# A nanobody against a BFN domain-containing protein

Our target is a BFN domain-containing protein from Bacteroidota. The site we will look at combines a nonpolar stretch of strands with a neighbouring helix that carries a glutamate.

Here is the target: MSEKIQLNIIGLTTGHSQKNSYTLILGEVEGDLKLPVVIGSYEAQSIALVIEGLKPQRPLTHDLMFDLIEKYDVVLKEVVIDNLVEGVFYAKLITEREGITFDIDSRTSDAIALALRANCPIYTYKNILDDAGIIYEKEVSEPEAPQHKKESKPKSSKNDLSTLSIEKLNLELEKAIQVEDYDKAALIRDEINKRV

And here is the starting nanobody: QVQLQESGGGLVQAGGSLRLSCTYSGQMFVVSSVGWFRQAPGKERETVATIFMMFGGTQYADAVKGRFTISRDNAKDTVYLEMNSLKPEDTAVYYCASRRFSSPTKEFDNWGQGTQVTVSS

Predicted complex (target, then binder):
């Protein structure tokens, strides 16, 4: 099923377990599924600047890219998150020049940064949203633990998830969503998606 | 939904200082900005200061630049408005409000109850 589903930006959060990374939360315009995407700090800043209407003194990379697009009379018509392979999201820029359409491969973060500058829609496909989307329907966060165990200091254990079964990964995903740890939720989802 | 609760209002003499607090709860990842607004009797509500929650950018109304400071303390889930060199014309009800990333109008659409600040001469 390749139904196109429109997304909007729902939120942006920092991850305590991964320095210099951010989680961009995309949501269905007409639904409850959310798509968390881990992005770099420079791309997160680029996105946030546009959302807040802040203009840097000098153009940043995505400003320059958009200037080039416009100077050469290219129209960015839409962006599509069109594939997910081993935890990596792929996007396409759907561009047009002189009546001819070109699809250009892009990281999702770059595609969204350009879409915001162009004020064009952001899409994904239903199968990607079904595979990687997360539902969050609780109106009030449940306390996850009335007594928080003191977590040890973060250690570089980025591959701990690779040792868990799919069943355990799904349990950990549910827990991460319940405590609104979307950075962790995205890591767990990416690990699940690696396993065919 | 995010809930906002203001505190710290009161009576203060001209030249004095107050710190307002806006404590928030709920799904803060949806909030792009928090702002302080004020409304004096018989006047329109006006923006005082805003803060971008992710990267900390701030904006101030001209009337308060250099006197007021907006800041955030993530550990306490609180946004502050530090008000210095207060003047009688700063007398108003002060509101905390939030704006969501997904807001189509980019307007602040979630408001607290307000706290009274009165500056006497």
């Amino acid at each position: 099923m390749s139904e196109k589903i429109q997304l909007n930006i729902i939120g942006l959060t920092t991850g305590h377990s991964q320095k210099n990374s951010y989680t961009l939360i995309l949501g269905e315009v007409e639904g409850d599924l959310k798509l968390p995407v881990v992005i770099g700090s420079y791309e997160a800043q680029s996105i946030a600047l546009v959302i807040e209407g802040l203009k840097p003194q000098r153009p940043l990379t995505h400003d320059l890219m958009f200037d080039l697009i416009e100077k050469y009379d290219v129209v960015l018509k839409e962006v599509v998150i069109d594939n997910l392979v081993e935890g990596v999201f792929y996007a396409k820029l759907i561009t047009e020049r002189e009546g001819i359409t070109f699809d250009i491969d892009s990281r999702t973060s770059d595609a969204i940064a350009l879409a915001l500058r162009a004020n064009c829609p952001i899409y994904t496909y239903k199968n990607i949203l079904d595979d990687a989307g997360i539902i969050y329907e609780k109106e009030v966060s449940e306390p996850e633990a009335p007594q928080h165990k003191k977590e040890s200091k973060p250690k570089s254990s980025k591959n701990d998830l690779s040792t868990l079964s799919i069943e355990k990964l799904n349990l950990e995903l549910e827990k991460a969503i319940q405590v609104e740890d979307y950075d962790k939720a995205a890591l767990i989802r990416d690990e699940i998606n690696k396993r065919v | 939904q995010v809930q906002l609760q203001e505190s710290g209002g009161g009576l203060v003499q001209a030249g004095g200082s107050l710190r307002l607090s806006c404590t928030y709860s709920g799904q803060m990842f949806v909030v792009s900005s928090v702002g302080w607004f004020r409304q004096a009797p018989g006047k329109e509500r006006e923006t005082v200061a805003t803060i971008f929650m992710m990267f900390g950018g701030t904006q101030y109304a001209d009337a308060v630049k250099g006197r007021f400071t907006i800041s955030r303390d993530n550990a306490k889930d609180t946004v502050y408005l530090e008000m210095n060199s207060l003047k009688p014309e700063d007398t108003a009800v002060y509101y905390c409000a939030s704006r969501r990333f997904s807001s189509p109008t980019k307007e602040f659409d979630n408001w607290g109850q307000g706290t009274q600040v009165t500056v006497s001469s």

We number both chains sequentially, without an antibody numbering scheme. Every structure and outcome you will meet is a computer prediction, untested by experiment.

At the start, F29 in the nanobody's CDR1 pairs its backbone with target L12. In CDR2, F52, M54 and F55 cover the area from target Y22 to the helix, while F101 in CDR3 rests on target I10, G11, L12 and I51. Nanobody S32, S33 and R99 all engage the target's glutamate, E52.

Mutations are always in the nanobody. We compare each mutant with the parent, the best design so far.

## R99M

With R99M, predicted binding is weaker. The CDR3 arginine forms a salt bridge with target E52, which uncharged methionine cannot do, and the mutant has no reliable placement. The charge probably helps hold this starting arrangement.

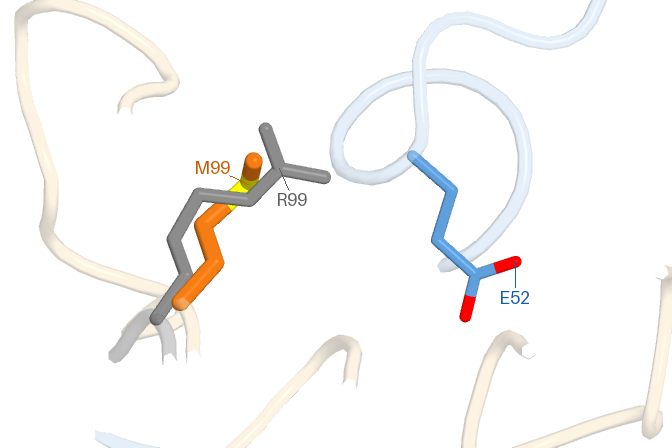
R99M near target E52, with the old side chain gray, the new one orange and target residues blue. Dashes in these pictures mark polar contacts in a single prediction; the text follows the consensus of the predictions, so the two can differ.

## S32Y

S32Y is predicted to destabilize the complex. The CDR1 serine hydrogen-bonds to target E52, whereas the tyrosine mutant docks uncertainly. Tyrosine keeps a hydroxyl, but perhaps holds it too far out.

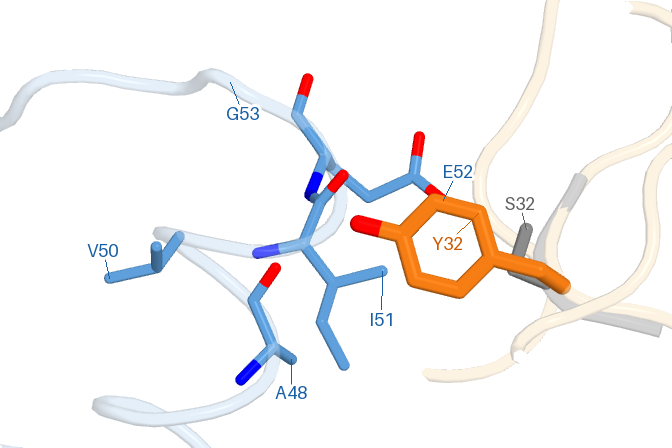
S32Y laid onto the parent's pose, near target A48, I51 and E52.

## M54F

Computed binding goes up with M54F. In CDR2, methionine touches target L12, T13 and Y22. As the nanobody shifts, phenylalanine keeps L12 and Y22, trades T13 for T14, and reaches A44, Q45 and A48, while its backbone hydrogen-bonds to target E52. Nanobody F55 also picks up target L49.

The broad ring seems to fill the space between strands and helix. This mutant becomes the parent.

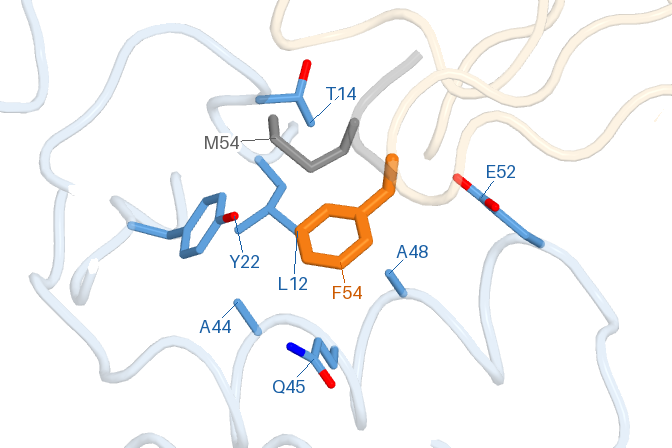
M54F among target L12, Y22, A44, Q45 and A48.

## F101L

The modelled interaction gets much weaker with F101L. The CDR3 ring lies against target G11, L12 and I51, and with leucine no convincing arrangement emerges. Being hydrophobic is apparently not enough here.

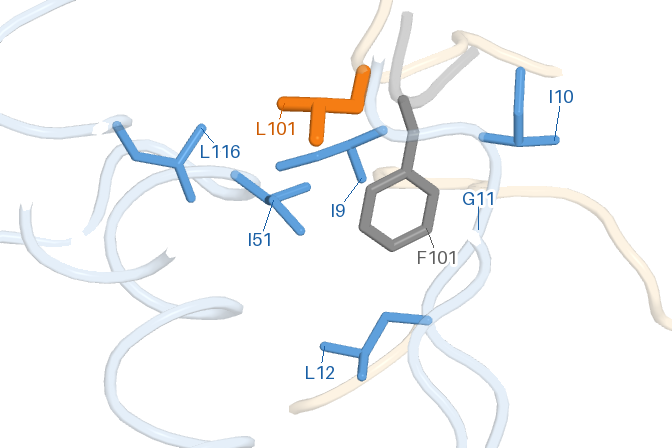
F101L beside target G11, L12 and I51.

## V30L

V30L leaves predicted binding about the same. In CDR1, valine only grazes target I10 and G11. Leucine settles against I10, but nanobody Q27 loses its hydrogen bond and packing with target Y136, so gain and loss may cancel. We keep valine.

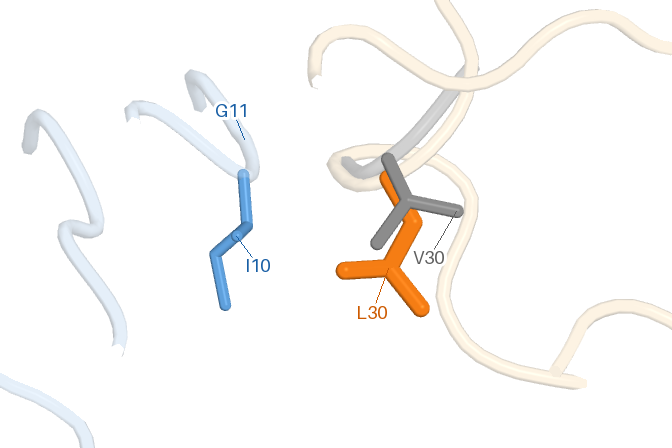
V30L beside target I10 and G11.

## F55W

For F55W, computed binding drops sharply. This CDR2 phenylalanine covers target Q45, A48, L49 and L54, while the tryptophan mutant cannot be placed with confidence. The double ring may be too large for this patch.

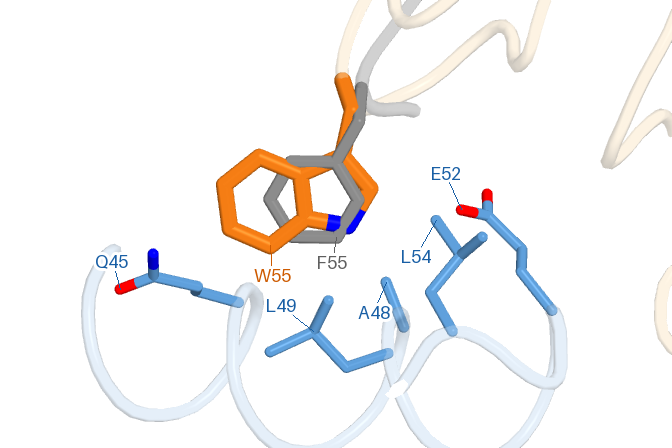
F55W near target Q45, A48, L49 and L54.

## F55Y

Predicted binding is weaker with F55Y. Tyrosine keeps target Q45, L49 and L54 but loses A48, although nanobody F52 gains contact with target L54. Like tryptophan, it adds size and a polar group where a plain ring seems to fit best.

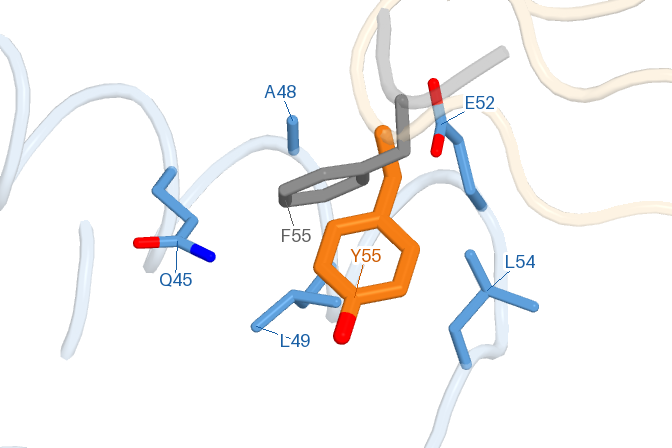
F55Y near target Q45, A48, L49 and L54.

## F101I

F101I is predicted to stabilize the complex. The nanobody repositions, and isoleucine keeps the ring's contacts with target G11 and I51, gives up L12, and gains I9 and I10. Nanobody Q27 lets go of target Y136.

Why the difference from leucine? Isoleucine branches closer to the backbone, a shape that may suit the target's strand. We carry it forward alongside M54F.

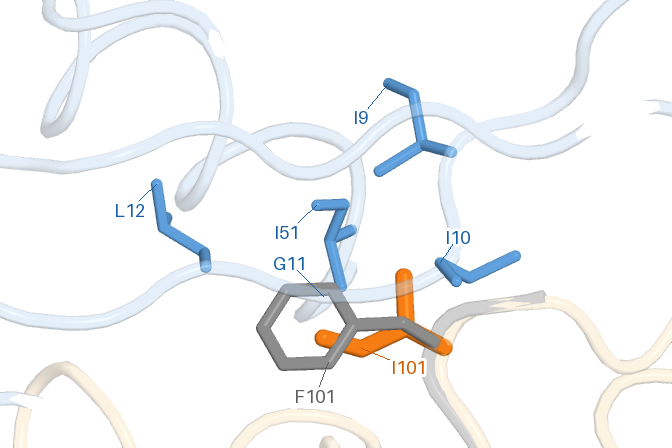
F101I near target I9, I10, G11 and I51, with the parent laid onto the new pose.

## M28G

M28G makes the modelled interaction far weaker. This CDR1 methionine has no lasting contact with the target, yet the glycine mutant docks unreliably. Contacts do not explain this, though glycine might loosen the loop beside nanobody F29.

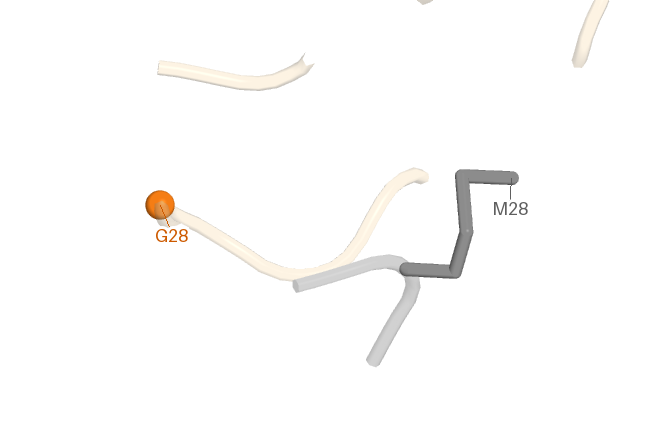
M28G laid onto the parent's pose, with no target residue close enough to draw.

## T58W

Computed binding falls steeply with T58W. Neither side chain at this CDR2 position touches the target consistently. The nanobody moves, its Q27 regains target Y136 and its I101 meets target L12, but those gains leave the decline unexplained.

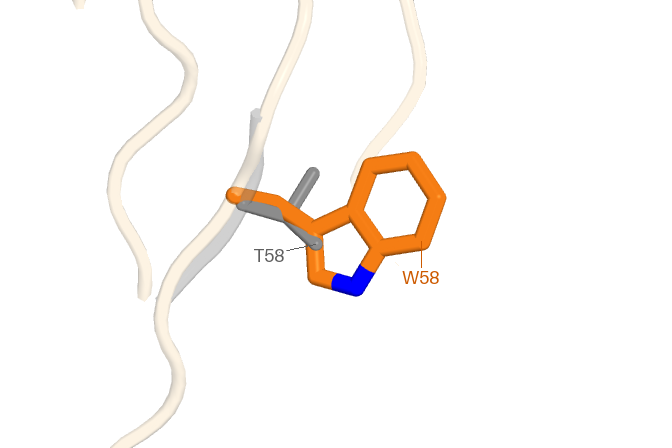
T58W with the parent laid onto the new pose and no target residue close enough to draw.

## F29L

F29L is predicted to destabilize the complex greatly. The CDR1 phenylalanine rests on target T13 and I25 and pairs its backbone with L12. With leucine, the placement becomes uncertain. Leucine has the same backbone groups, so the ring may be what seats them.

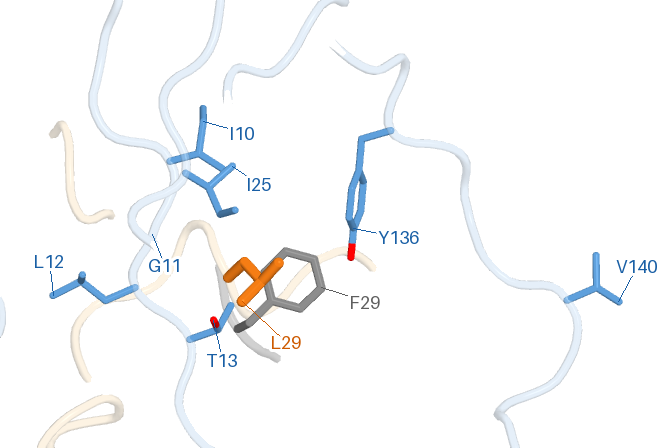
F29L near target L12, T13 and I25.

## F52Q

With F52Q, predicted binding is much weaker. The CDR2 ring leans on the target's E52, whereas glutamine only brushes that glutamate and target L54.

In the shifted complex, nanobody Q27 touches target Y136 and nanobody R99 regains its salt bridge. However, nanobody F54 loses its backbone bond to target E52, and I101 leaves target I9 and I10. Those lost contacts probably matter more.

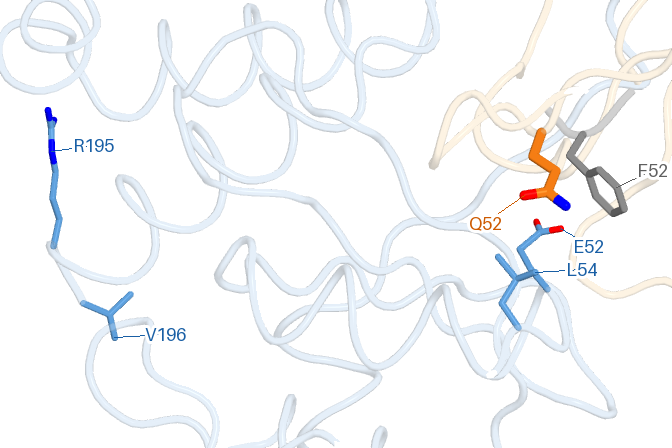
F52Q near target E52 and L54.

## S102T

The modelled interaction gets far weaker with S102T. In CDR3, serine lightly touches target N8, I9 and I10, and the threonine mutant finds no dependable position. There may be no room for an extra methyl group against this strand.

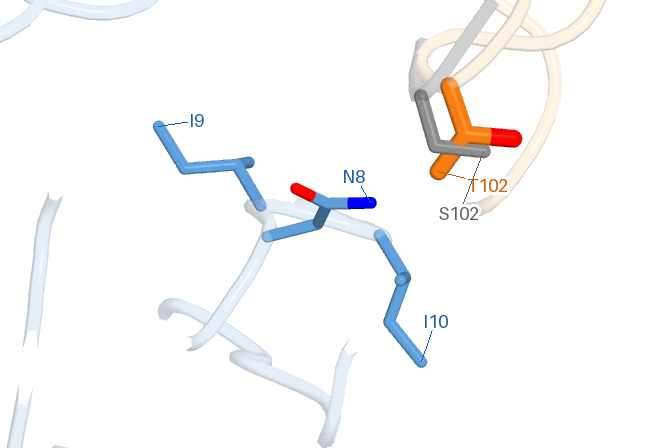
S102T beside target N8, I9 and I10.

## F52T

Predicted binding is stronger with F52T. Where phenylalanine only leans on target E52, threonine both packs against it and hydrogen-bonds to it. The nanobody shifts, and its F55 backbone bonds to that glutamate too.

Threonine is shorter than glutamine, which may let the CDR2 backbone gather around the carboxylate. It joins M54F and F101I in the parent.

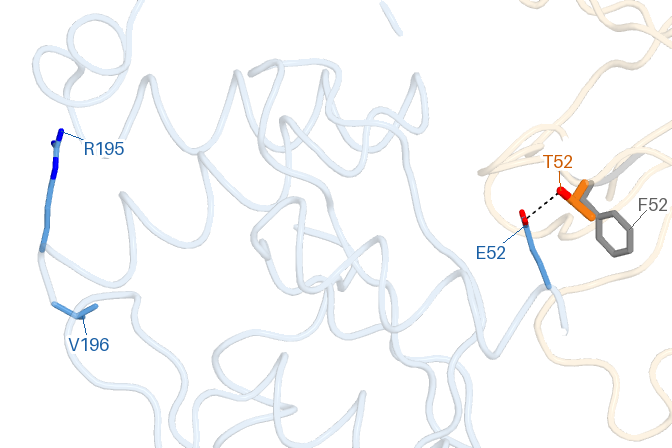
F52T with target E52, R195 and V196.

## T52S

T52S sends computed binding down sharply. Serine keeps the hydrogen bond to target E52 but loses the packing. Nanobody M53 loses its backbone bond to that glutamate and Q27 leaves target E180, although F29 gains target G11. Threonine's methyl group seems to help set the loop's position.

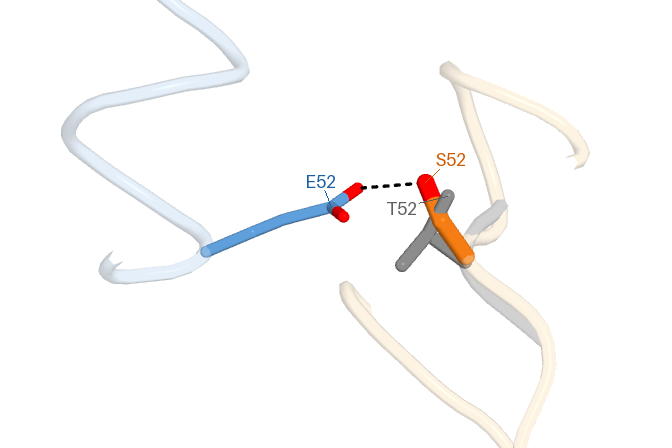
T52S beside target E52, with the parent laid onto the new pose.

## F54L

For F54L, predicted binding is far weaker. The ring spans target L12, Y22, A44, Q45 and A48, with its backbone bonded to E52, while the leucine mutant has no trustworthy placement. Leucine is probably too small to bridge that space.

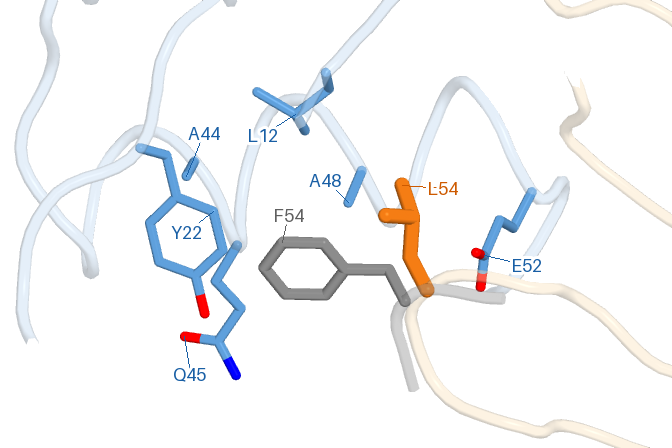
F54L among target L12, Y22, A44, Q45 and A48.

## V30I

Computed binding is essentially unchanged by V30I. Isoleucine skims target I10 and G11 just as valine does. Together with the leucine mutant, this suggests a tolerant edge position. Valine stays.

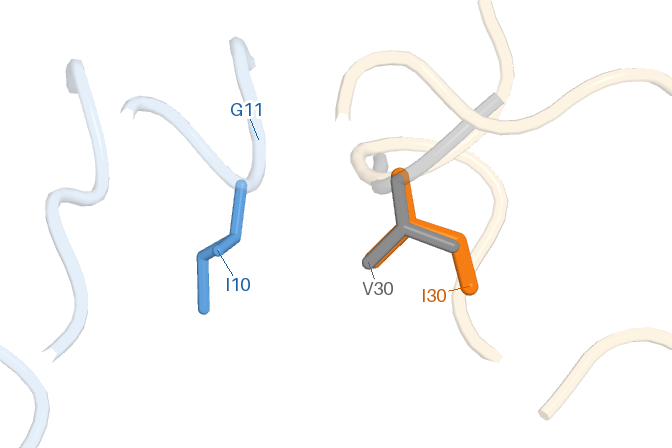
V30I beside target I10 and G11.

## F54M

F54M, which restores the starting residue, makes the modelled interaction much weaker. Methionine retains target L12, Y22 and A48 and the backbone bond to E52, but loses A44 and Q45. Nanobody Q27 also loses its hydrogen bond to target E180. Again, the ring's wider reach appears to matter.

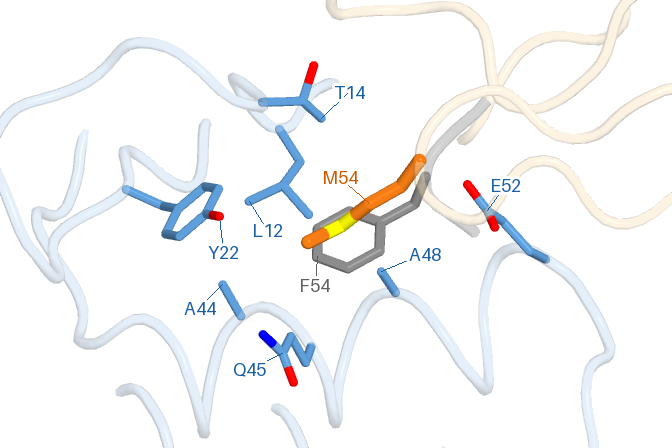
F54M near target L12, Y22, A44, Q45 and A48, with the parent laid onto the new pose.

## F52T+M54F+F101I

The best design overall carries F52T+M54F+F101I. Its predicted binding is far stronger than the starting nanobody's, though confidence in the modelled interface is only moderate.

Here is its sequence: QVQLQESGGGLVQAGGSLRLSCTYSGQMFVVSSVGWFRQAPGKERETVATITMFFGGTQYADAVKGRFTISRDNAKDTVYLEMNSLKPEDTAVYYCASRRISSPTKEFDNWGQGTQVTVSS

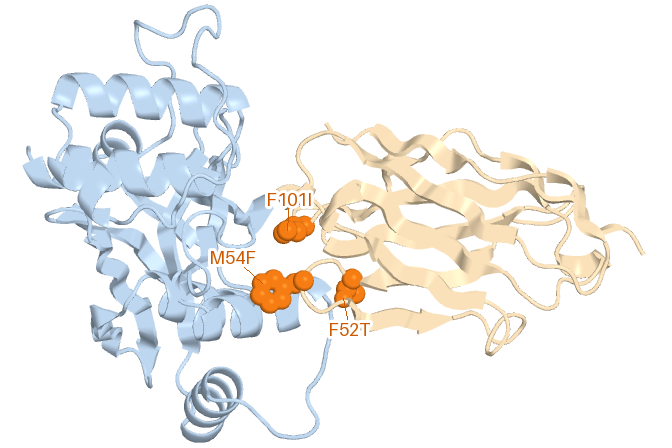
The whole final complex, with the target pale blue, the nanobody pale orange and the side chains that differ from the start as orange spheres.

## What this target wants

The predictions favor three phenylalanines on the nanobody. F29 covers target T13, I25 and Y182 while pairing its backbone with L12. F54 bridges from target L12 and Y22 to the helix, and F55 lies on target Q45, A48, L49 and L54.

Around the target's E52, they favor a short side chain that both packs and hydrogen-bonds: nanobody T52, supported by the backbones of M53, F54 and F55. Along the target's I9 to G11 strand, they favor isoleucine at nanobody position 101 and a small serine at 102. Nanobody Q27 adds a hydrogen bond to target E180, and position 30 accepts valine, leucine or isoleucine.

The predictions argue against leucine at nanobody positions 29, 54 and 101, methionine at 54, larger rings at 55, glutamine or serine at 52, and threonine at 102. R99M and S32Y fare worse in the starting design, and M28G and T58W caution us that even positions without direct contacts can be costly to change.